Shaping a nanobody against V-type ATP synthase subunit F

The starting design is a nanobody that sits across a largely hydrophobic patch of V-type ATP synthase subunit F from Nitrososphaerota. All structures and outcomes here are computed predictions, plausible but untested by experiment.

Target sequence: MKIFTVGSKSFVTSFQLAGVPGIISESPQKALEDIKKLTDDSDVGLVLVSDDITESINDELTALRAEKSTLVFALPATGSEKTEVDYRVMLKKILGV

Starting nanobody: QVQLQESGGGLVQAGGSLRLSCAASGSGVSIRVAGWYRQAPGKQRELVAAIIRGGGTNYANSVKGRFTISRDNAANTVYLQMNSLKPEDTAVYYCNVYTSKSPWGFEKYWGQGTQVTVSS

Predicted complex (target, then binder):
Amino acid sequence: MKIFTVGSKSFVTSFQLAGVPGIISESPQKALEDIKKLTDDSDVGLVLVSDDITESINDELTALRAEKSTLVFALPATGSEKTEVDYRVMLKKILGV
Amino acid sequence: QVQLQESGGGLVQAGGSLRLSCAASGSGVSIRVAGWYRQAPGKQRELVAAIIRGGGTNYANSVKGRFTISRDNAANTVYLQMNSLKPEDTAVYYCNVYTSKSPWGFEKYWGQGTQVTVSS
């Protein structure tokens, strides 16, 4: 099973450097569409999203989580000071490396 | 293979508390991501809570402030503390665990489910 990310360019690019594919979504509506596609893909087992994007689509995301078996997990959006290193630390914790 | 043992369900009065446990066993197993889902008869399954290895959590809005997901990494066990239970919380609760035996991939496992019944 694969992990995908959905979020801003910096969020997605940081995970791509660690080998996790993702979709850059610059708006909450685009992000919801991308998450729907990923949760329909049987090869995708986990979708990581930034919580700054998911806050404005909470109701739609709640419905999606009820309908789909793929886990959509919101990670804390970095404040203005979060870096690529912070995302790599989060990924290492999730992967257990 | 990884096996999940769920426990802690049962019958409780409204306003009461229960604590669900989901213990993962197997050679070299490490819980990376875990969640609790619930499904009442005739309703869609819903995500209740999820936790990652680093301690980040996600909750359904319907349970925020009442339920707490936690983990014990040494025991490979995930817990759901359910407080202020309501009849609407009545459901079969399933743990869902993402494990890895290697750095390259996750395997997803489901528990068999445990019944929680909240009487009014």

Numbering is sequential along each chain. The binder's CDR2 covers target Phe73 and Ile94, CDR1 reaches the target's C-terminal end, and CDR3 lies against target Met1, Ile3 and Leu71. Every change below is in the binder, and every contact partner is in the target.

The first variant combines Arg32Tyr, Ile52Gln, Arg53Phe and Tyr98Phe. Arg32 hydrogen-bonds to the target backbone at Leu95, and Tyr98 at Gly45 and Leu71, while Ile52 touches Phe73 and Ile94, and Arg53 touches Gly96. Predicted affinity is lower. No reliable pose emerges, but lost hydrogen bonds and a polar glutamine on a hydrophobic surface are plausible costs.

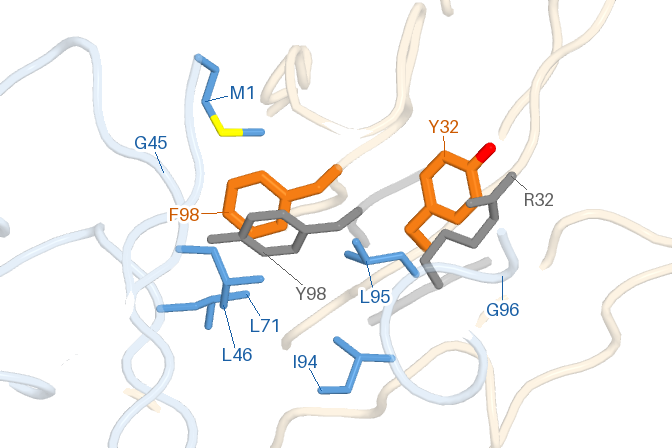
Tyr98Phe and Arg32Tyr, with old side chains gray, new ones orange, and target residues, including Gly45, Leu71 and Leu95, blue. Each close-up shows one of several predicted models, with close polar atoms joined by dashes; the discussion ignores those that don't recur across predictions.

Gly56Ser and Asn58Val alter CDR2. Gly56 grazes target Phe73, while Asn58 rests on that ring and hydrogen-bonds to Arg65 and the Ala74 backbone. The variant comes out behind in the prediction. Its placement is uncertain, though valine's side chain cannot supply either bond.

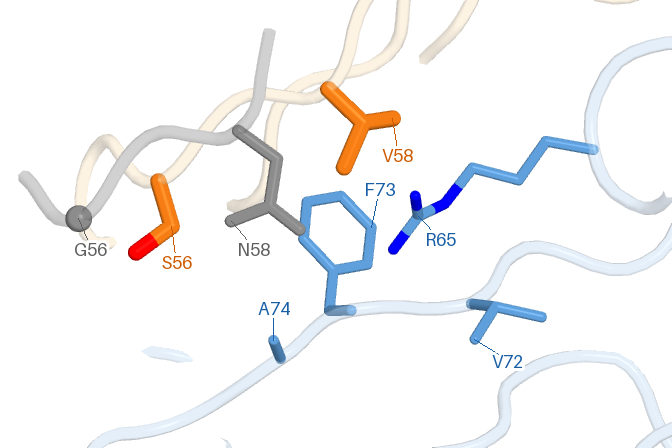
Asn58Val and Gly56Ser beside target Arg65, Phe73 and Ala74.

Val33Ile and Ala50Val enlarge two side chains. Val33 lightly meets target Leu46, Leu71 and Ile94, and Ala50 lies against Leu71 and Phe73. The modelled interface deteriorates. Without a dependable structure, crowding is only a possible reason.

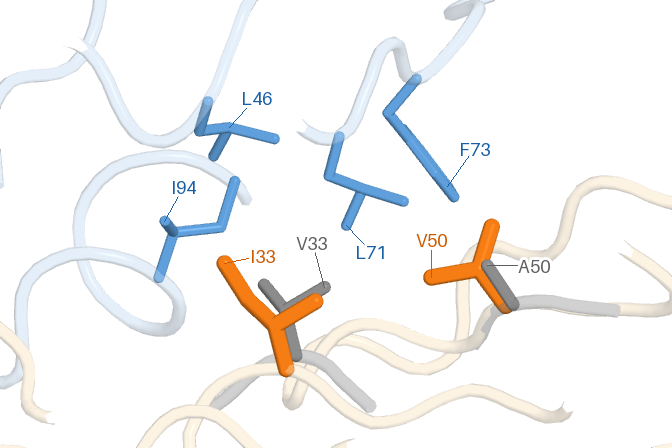
Val33Ile and Ala50Val near target Leu46, Leu71, Phe73 and Ile94.

Ala50Gly and Tyr98Trp replace two residues that both touch target Leu71. This pair falls behind in the prediction, with no settled pose. Tryptophan lacks the hydroxyl that probably bonds to the target backbone, and glycine gives up a packing methyl group.

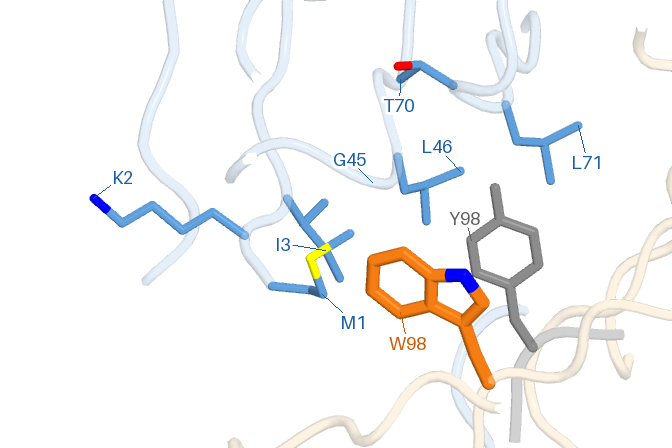
Tyr98Trp near target Met1, Gly45 and Leu71.

In CDR3, Gly105Asp and Phe106Leu replace a glycine with no steady partner and a ring lying on target Ile3. The modelled interface improves, and this becomes the working design in place of the start. Both new residues hydrogen-bond to the backbone of target Met1, Leu106 through its own backbone. Leu106 also meets Ile3 and Leu46, and binder Trp104 gains Ala18 and Val20, suggesting a better seated loop.

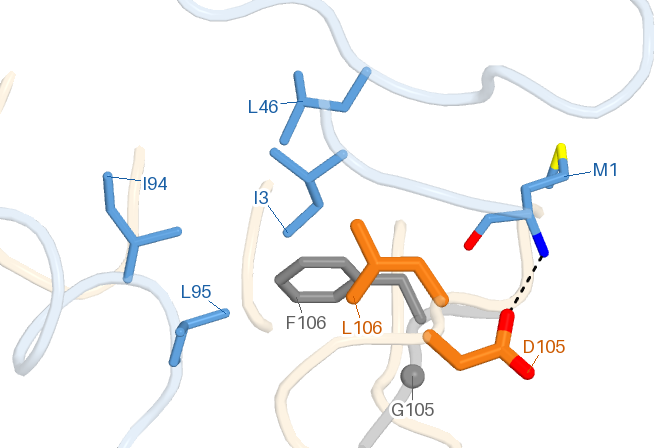
Phe106Leu and Gly105Asp beside target Met1, Ile3 and Leu46.

Ile52Met, Arg53Leu, Gly56Gln and Asn58Gly rework the CDR2 face that meets target Arg65, Phe73, Ile94 and Gly96. Predicted affinity is much lower. The binder cannot be placed reliably, and losing Asn58's hydrogen bonds is one of several possible causes.

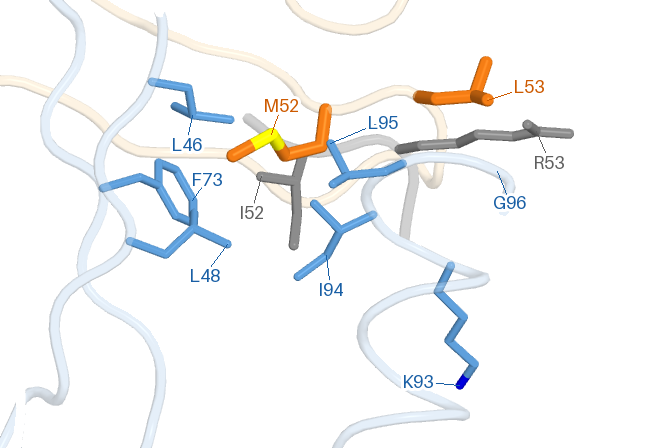
Ile52Met and Arg53Leu near target Phe73, Ile94 and Gly96.

Asp105Asn and Leu106Ala alter the pair holding target Met1. The variant comes out far behind in the prediction. Its pose is unresolved, but alanine is probably too short to reach target Ile3 and Leu46, and the lost charge may also matter.

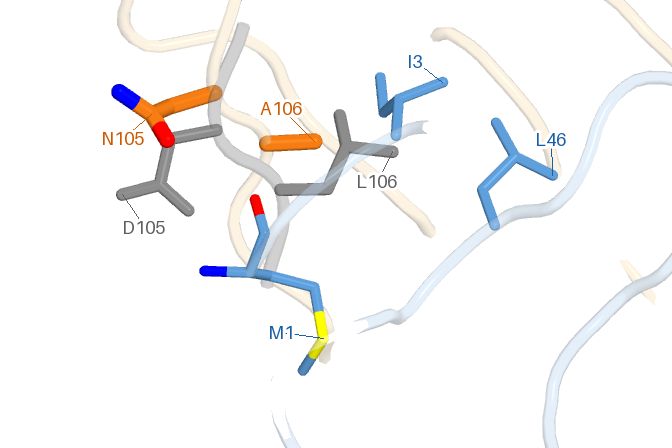
Leu106Ala and Asp105Asn beside target Met1, Ile3 and Leu46.

Next come Ile52Ala, Gly54Asp, Trp104Phe and Asp105Tyr. Ile52 lies on target Phe73 and Ile94, Gly54 skims Lys93, Trp104 covers Ala18, Val20 and Leu95, and Asp105 bonds to Met1. The modelled interface deteriorates. Ala52 keeps both partners, Asp54 bonds to the Lys93 backbone, Phe104 meets Gly19 and Val20, and Tyr105 leans on Lys2. Thinner hydrophobic packing and the lost Met1 bond may outweigh the gains.

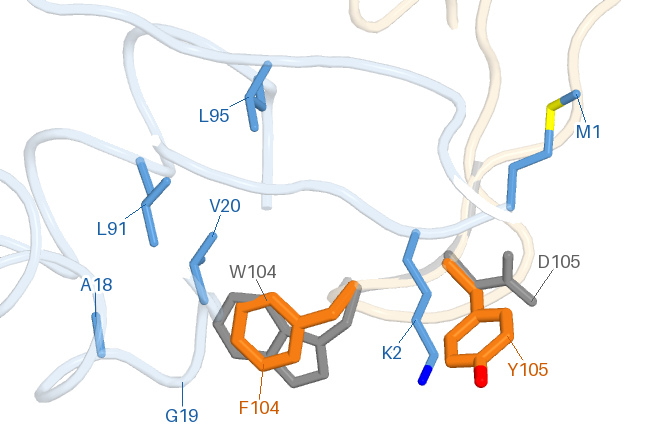
Trp104Phe and Asp105Tyr near target Met1, Lys2, Val20 and Leu95.

Ile52Leu and Arg53Tyr change the residue on target Phe73 and Ile94 and its neighbour on Gly96. Predicted affinity is higher, and both are carried forward. Leu52 keeps the same partners, Tyr53 lies along Leu95 and Gly96, and the backbones of binder Tyr53 and Gly54 pair with those of target Ile94 and Lys93. That pairing probably helps secure the target's C-terminal end.

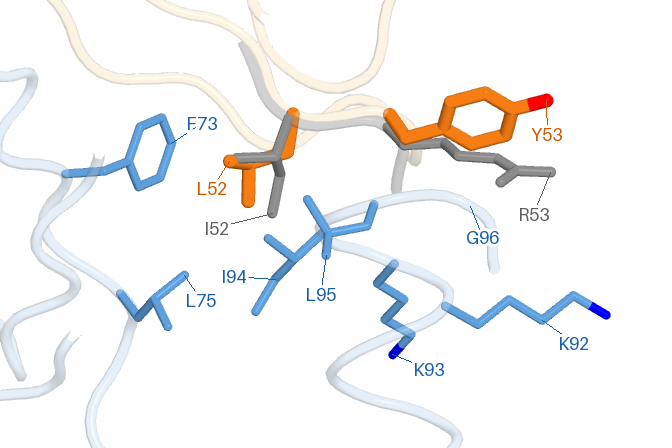
Arg53Tyr and Ile52Leu beside target Phe73, Ile94, Leu95 and Gly96.

Gly54Asp and Gly56Thr add side chains where one glycine bonds to the backbone of target Lys93 and the other brushes Phe73. The prediction puts this variant behind. Asp54 touches Lys93 and Ile94, and Thr56 touches Phe73, but the Lys93 bond disappears, as does binder Arg32's bond to Leu95. The added packing may not repay those losses.

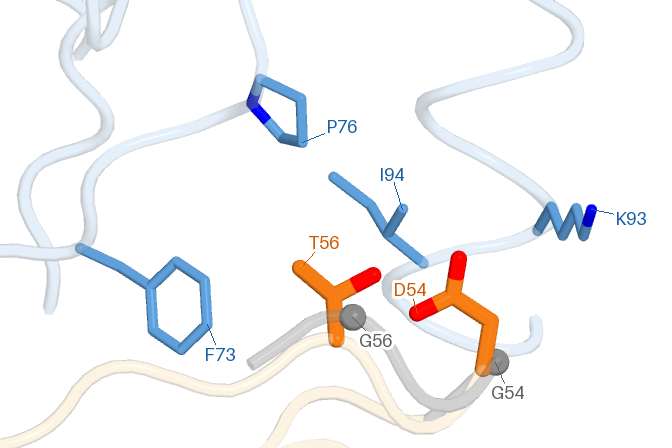
Gly54Asp and Gly56Thr near target Phe73, Lys93 and Ile94.

Leu52Met and Asn58Val replace two residues on target Phe73, the second also bonded to Arg65 and Ala74. Predicted affinity drops. Met52 keeps leucine's partners, but Val58 retains only Phe73, and binder Tyr98 loses its bond to Leu71. Lost polar contacts are a likely cause, despite a new bond from binder Tyr37 to Ser69.

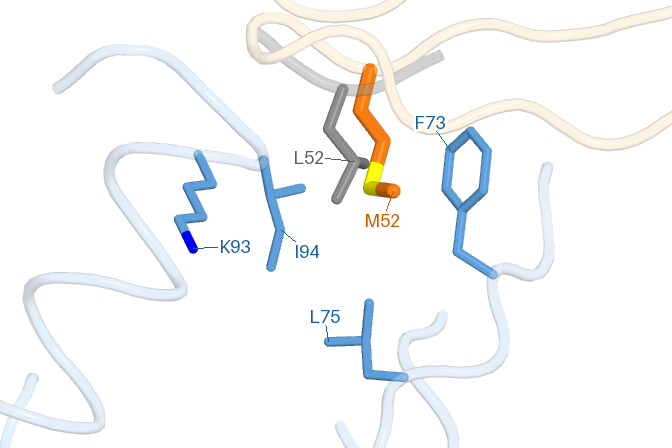
Leu52Met among target Phe73, Leu75, Lys93 and Ile94.

Asn58Arg and Leu106Pro change the residues bonded to target Arg65 and Met1, respectively. The modelled interface deteriorates sharply, leaving no trustworthy pose. Arginine may be repelled by Arg65, and proline has no backbone NH to offer Met1.

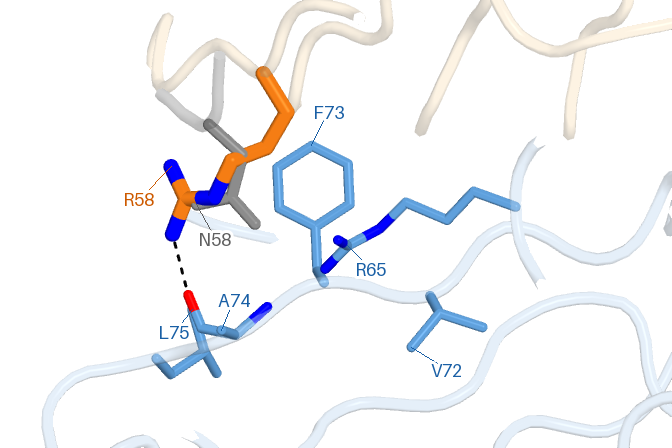
Asn58Arg near target Arg65, Phe73 and Ala74.

Another variant joins Gly54Asp, Ser100Leu, Trp104Phe and Lys108Ser. Gly54 bonds to target Lys93, Ser100 has no stable partner, Trp104 covers Ala18, Val20 and Leu91, and Lys108 touches Met1 and bonds to Ser69. It comes out ahead in the prediction and becomes the working design. Phe104 nestles among Ile3, Val20, Leu91 and Leu95, while Asp54 keeps the backbone bond and adds packing on Lys93 and Ile94. Leu100 and Ser108 make only glancing contact. Better packing may explain the gain, but Asp54 and Phe104 also appear in losing variants, so neither earns the credit alone.

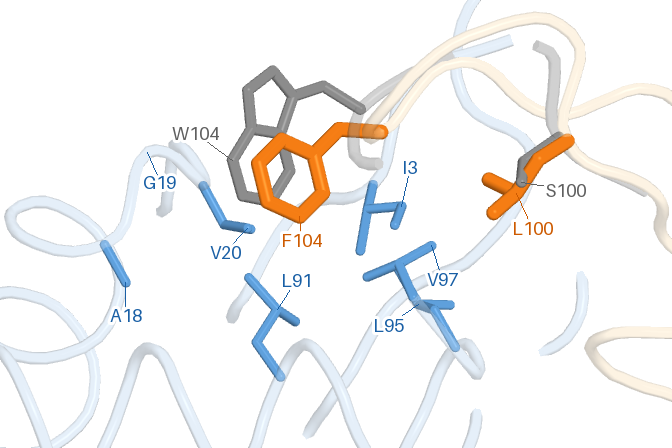
Trp104Phe and Ser100Leu near target Ile3, Val20, Leu91, Leu95 and Val97.

Leu52Ile and Tyr53Asn revisit the pair that spans target Phe73 and Ile94 through Gly96. Predicted affinity is lower. Ile52 adds Leu75, but Asn53 only skims Lys93, and the backbone pairing of binder positions 53 and 54 is lost. Binder Arg32 also shifts its bonding from Leu95 and Gly96 to Lys93. The tyrosine ring may help hold this region in register.

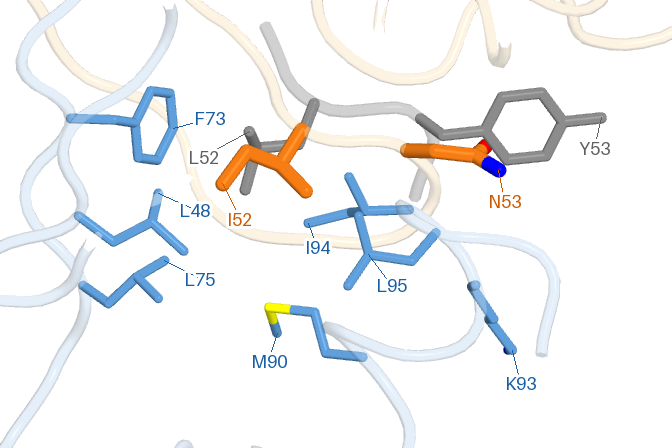
Leu52Ile and Tyr53Asn near target Phe73, Leu75, Lys93 and Ile94.

Ala50Ser adds a hydroxyl beside target Leu71 and Phe73, and Pro103Gly replaces a proline with no lasting contact. The modelled interface improves, so both changes stay. Ser50 touches Phe73, and Gly103 remains without a partner. Binder Val33 settles onto Leu71 and Phe73, and binder Tyr37 bonds to Ser69, while bonds to target Lys68, Ala74 and Lys93 are lost. This mixed exchange does not clearly explain the gain.

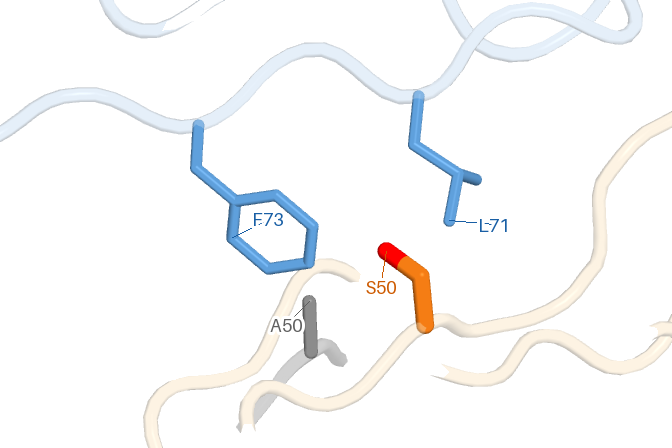
Ala50Ser beside target Leu71 and Phe73.

Leu52Asn and Tyr59Lys replace the leucine on target Phe73 and Ile94 and a tyrosine that just reaches Thr62. The variant comes out behind in the prediction. Both positions keep their partners, but nearby packing on target Leu71, Phe73 and Ile94 thins. A polar amide probably suits this hydrophobic spot less well than leucine.

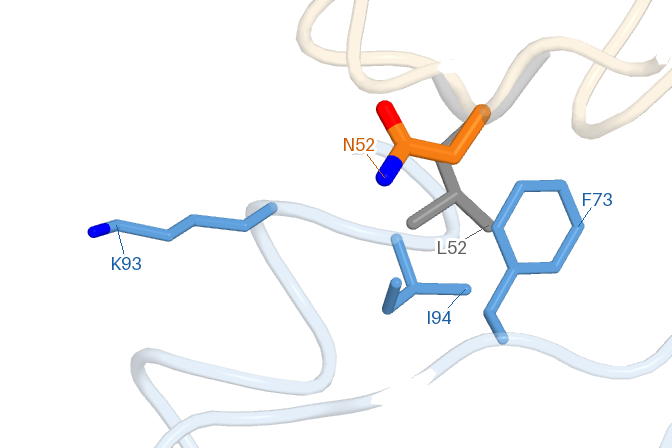
Leu52Asn beside target Phe73, Lys93 and Ile94.

Gly56Tyr and Asp105Met change a glycine at the edge of target Phe73 and an aspartate that now forms a salt bridge with Lys2. Predicted affinity is about the same, and the working design stands. Tyr56 meets Phe73 and bonds to the Ala74 backbone, while Met105 lies on Met1 and Lys2. These gains may be offset by losing the salt bridge and binder Tyr98's bond to Gly45.

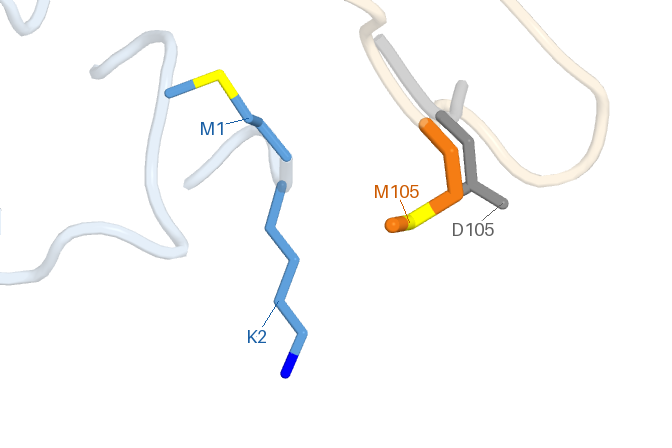
Asp105Met beside target Met1 and Lys2.

Ile51Val and Leu100Tyr alter residues in marginal contact, the first with target Phe73 and the second with Leu95 and Val97. The modelled interface deteriorates greatly. Val51 stays peripheral, Tyr100 rests on Val97, and binder Leu106 loses its packing against Met1. Such small shifts do not account for the size of the drop.

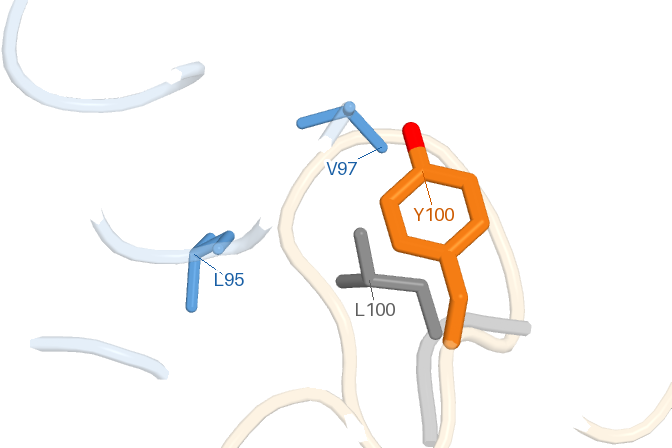
Leu100Tyr beside target Leu95 and Val97.

The best design overall carries Ala50Ser, Ile52Leu, Arg53Tyr, Gly54Asp, Ser100Leu, Pro103Gly, Trp104Phe, Gly105Asp, Phe106Leu and Lys108Ser. It comes out far ahead of the start in the prediction, with a confidently modelled interface.

Final nanobody: QVQLQESGGGLVQAGGSLRLSCAASGSGVSIRVAGWYRQAPGKQRELVASILYDGGTNYANSVKGRFTISRDNAANTVYLQMNSLKPEDTAVYYCNVYTLKSGFDLESYWGQGTQVTVSS

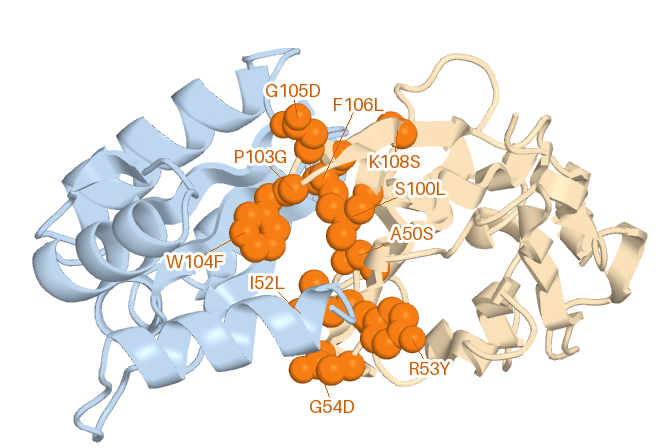
The final complex, with the target pale blue, the binder pale orange and side chains that differ from the start as orange spheres.

The predictions favor a binder that covers this target's hydrophobic surface and hydrogen-bonds to its exposed backbone. Over target Leu71, Phe73 and Ile94, that means valine at binder position 33, a small serine at 50 and leucine at 52, with tyrosine at 53 along target Leu95 and Gly96. In CDR3 they favor an aromatic ring at 104 against target Val20 and Leu91, and leucine at 106 against Met1 and Ile3. Aspartate at 105 suits target Lys2, though methionine there does about as well when paired with binder Tyr56. Binder Arg32, Asn58 and Tyr98 supply polar side chains that bond to the target backbone.

The predictions argue against replacing binder Asn58 or Tyr98, and against a polar or very small residue at 52, alanine or proline at 106, and tyrosine at 100. Because every variant combines changes, these preferences are firmer for the combinations than for any single residue.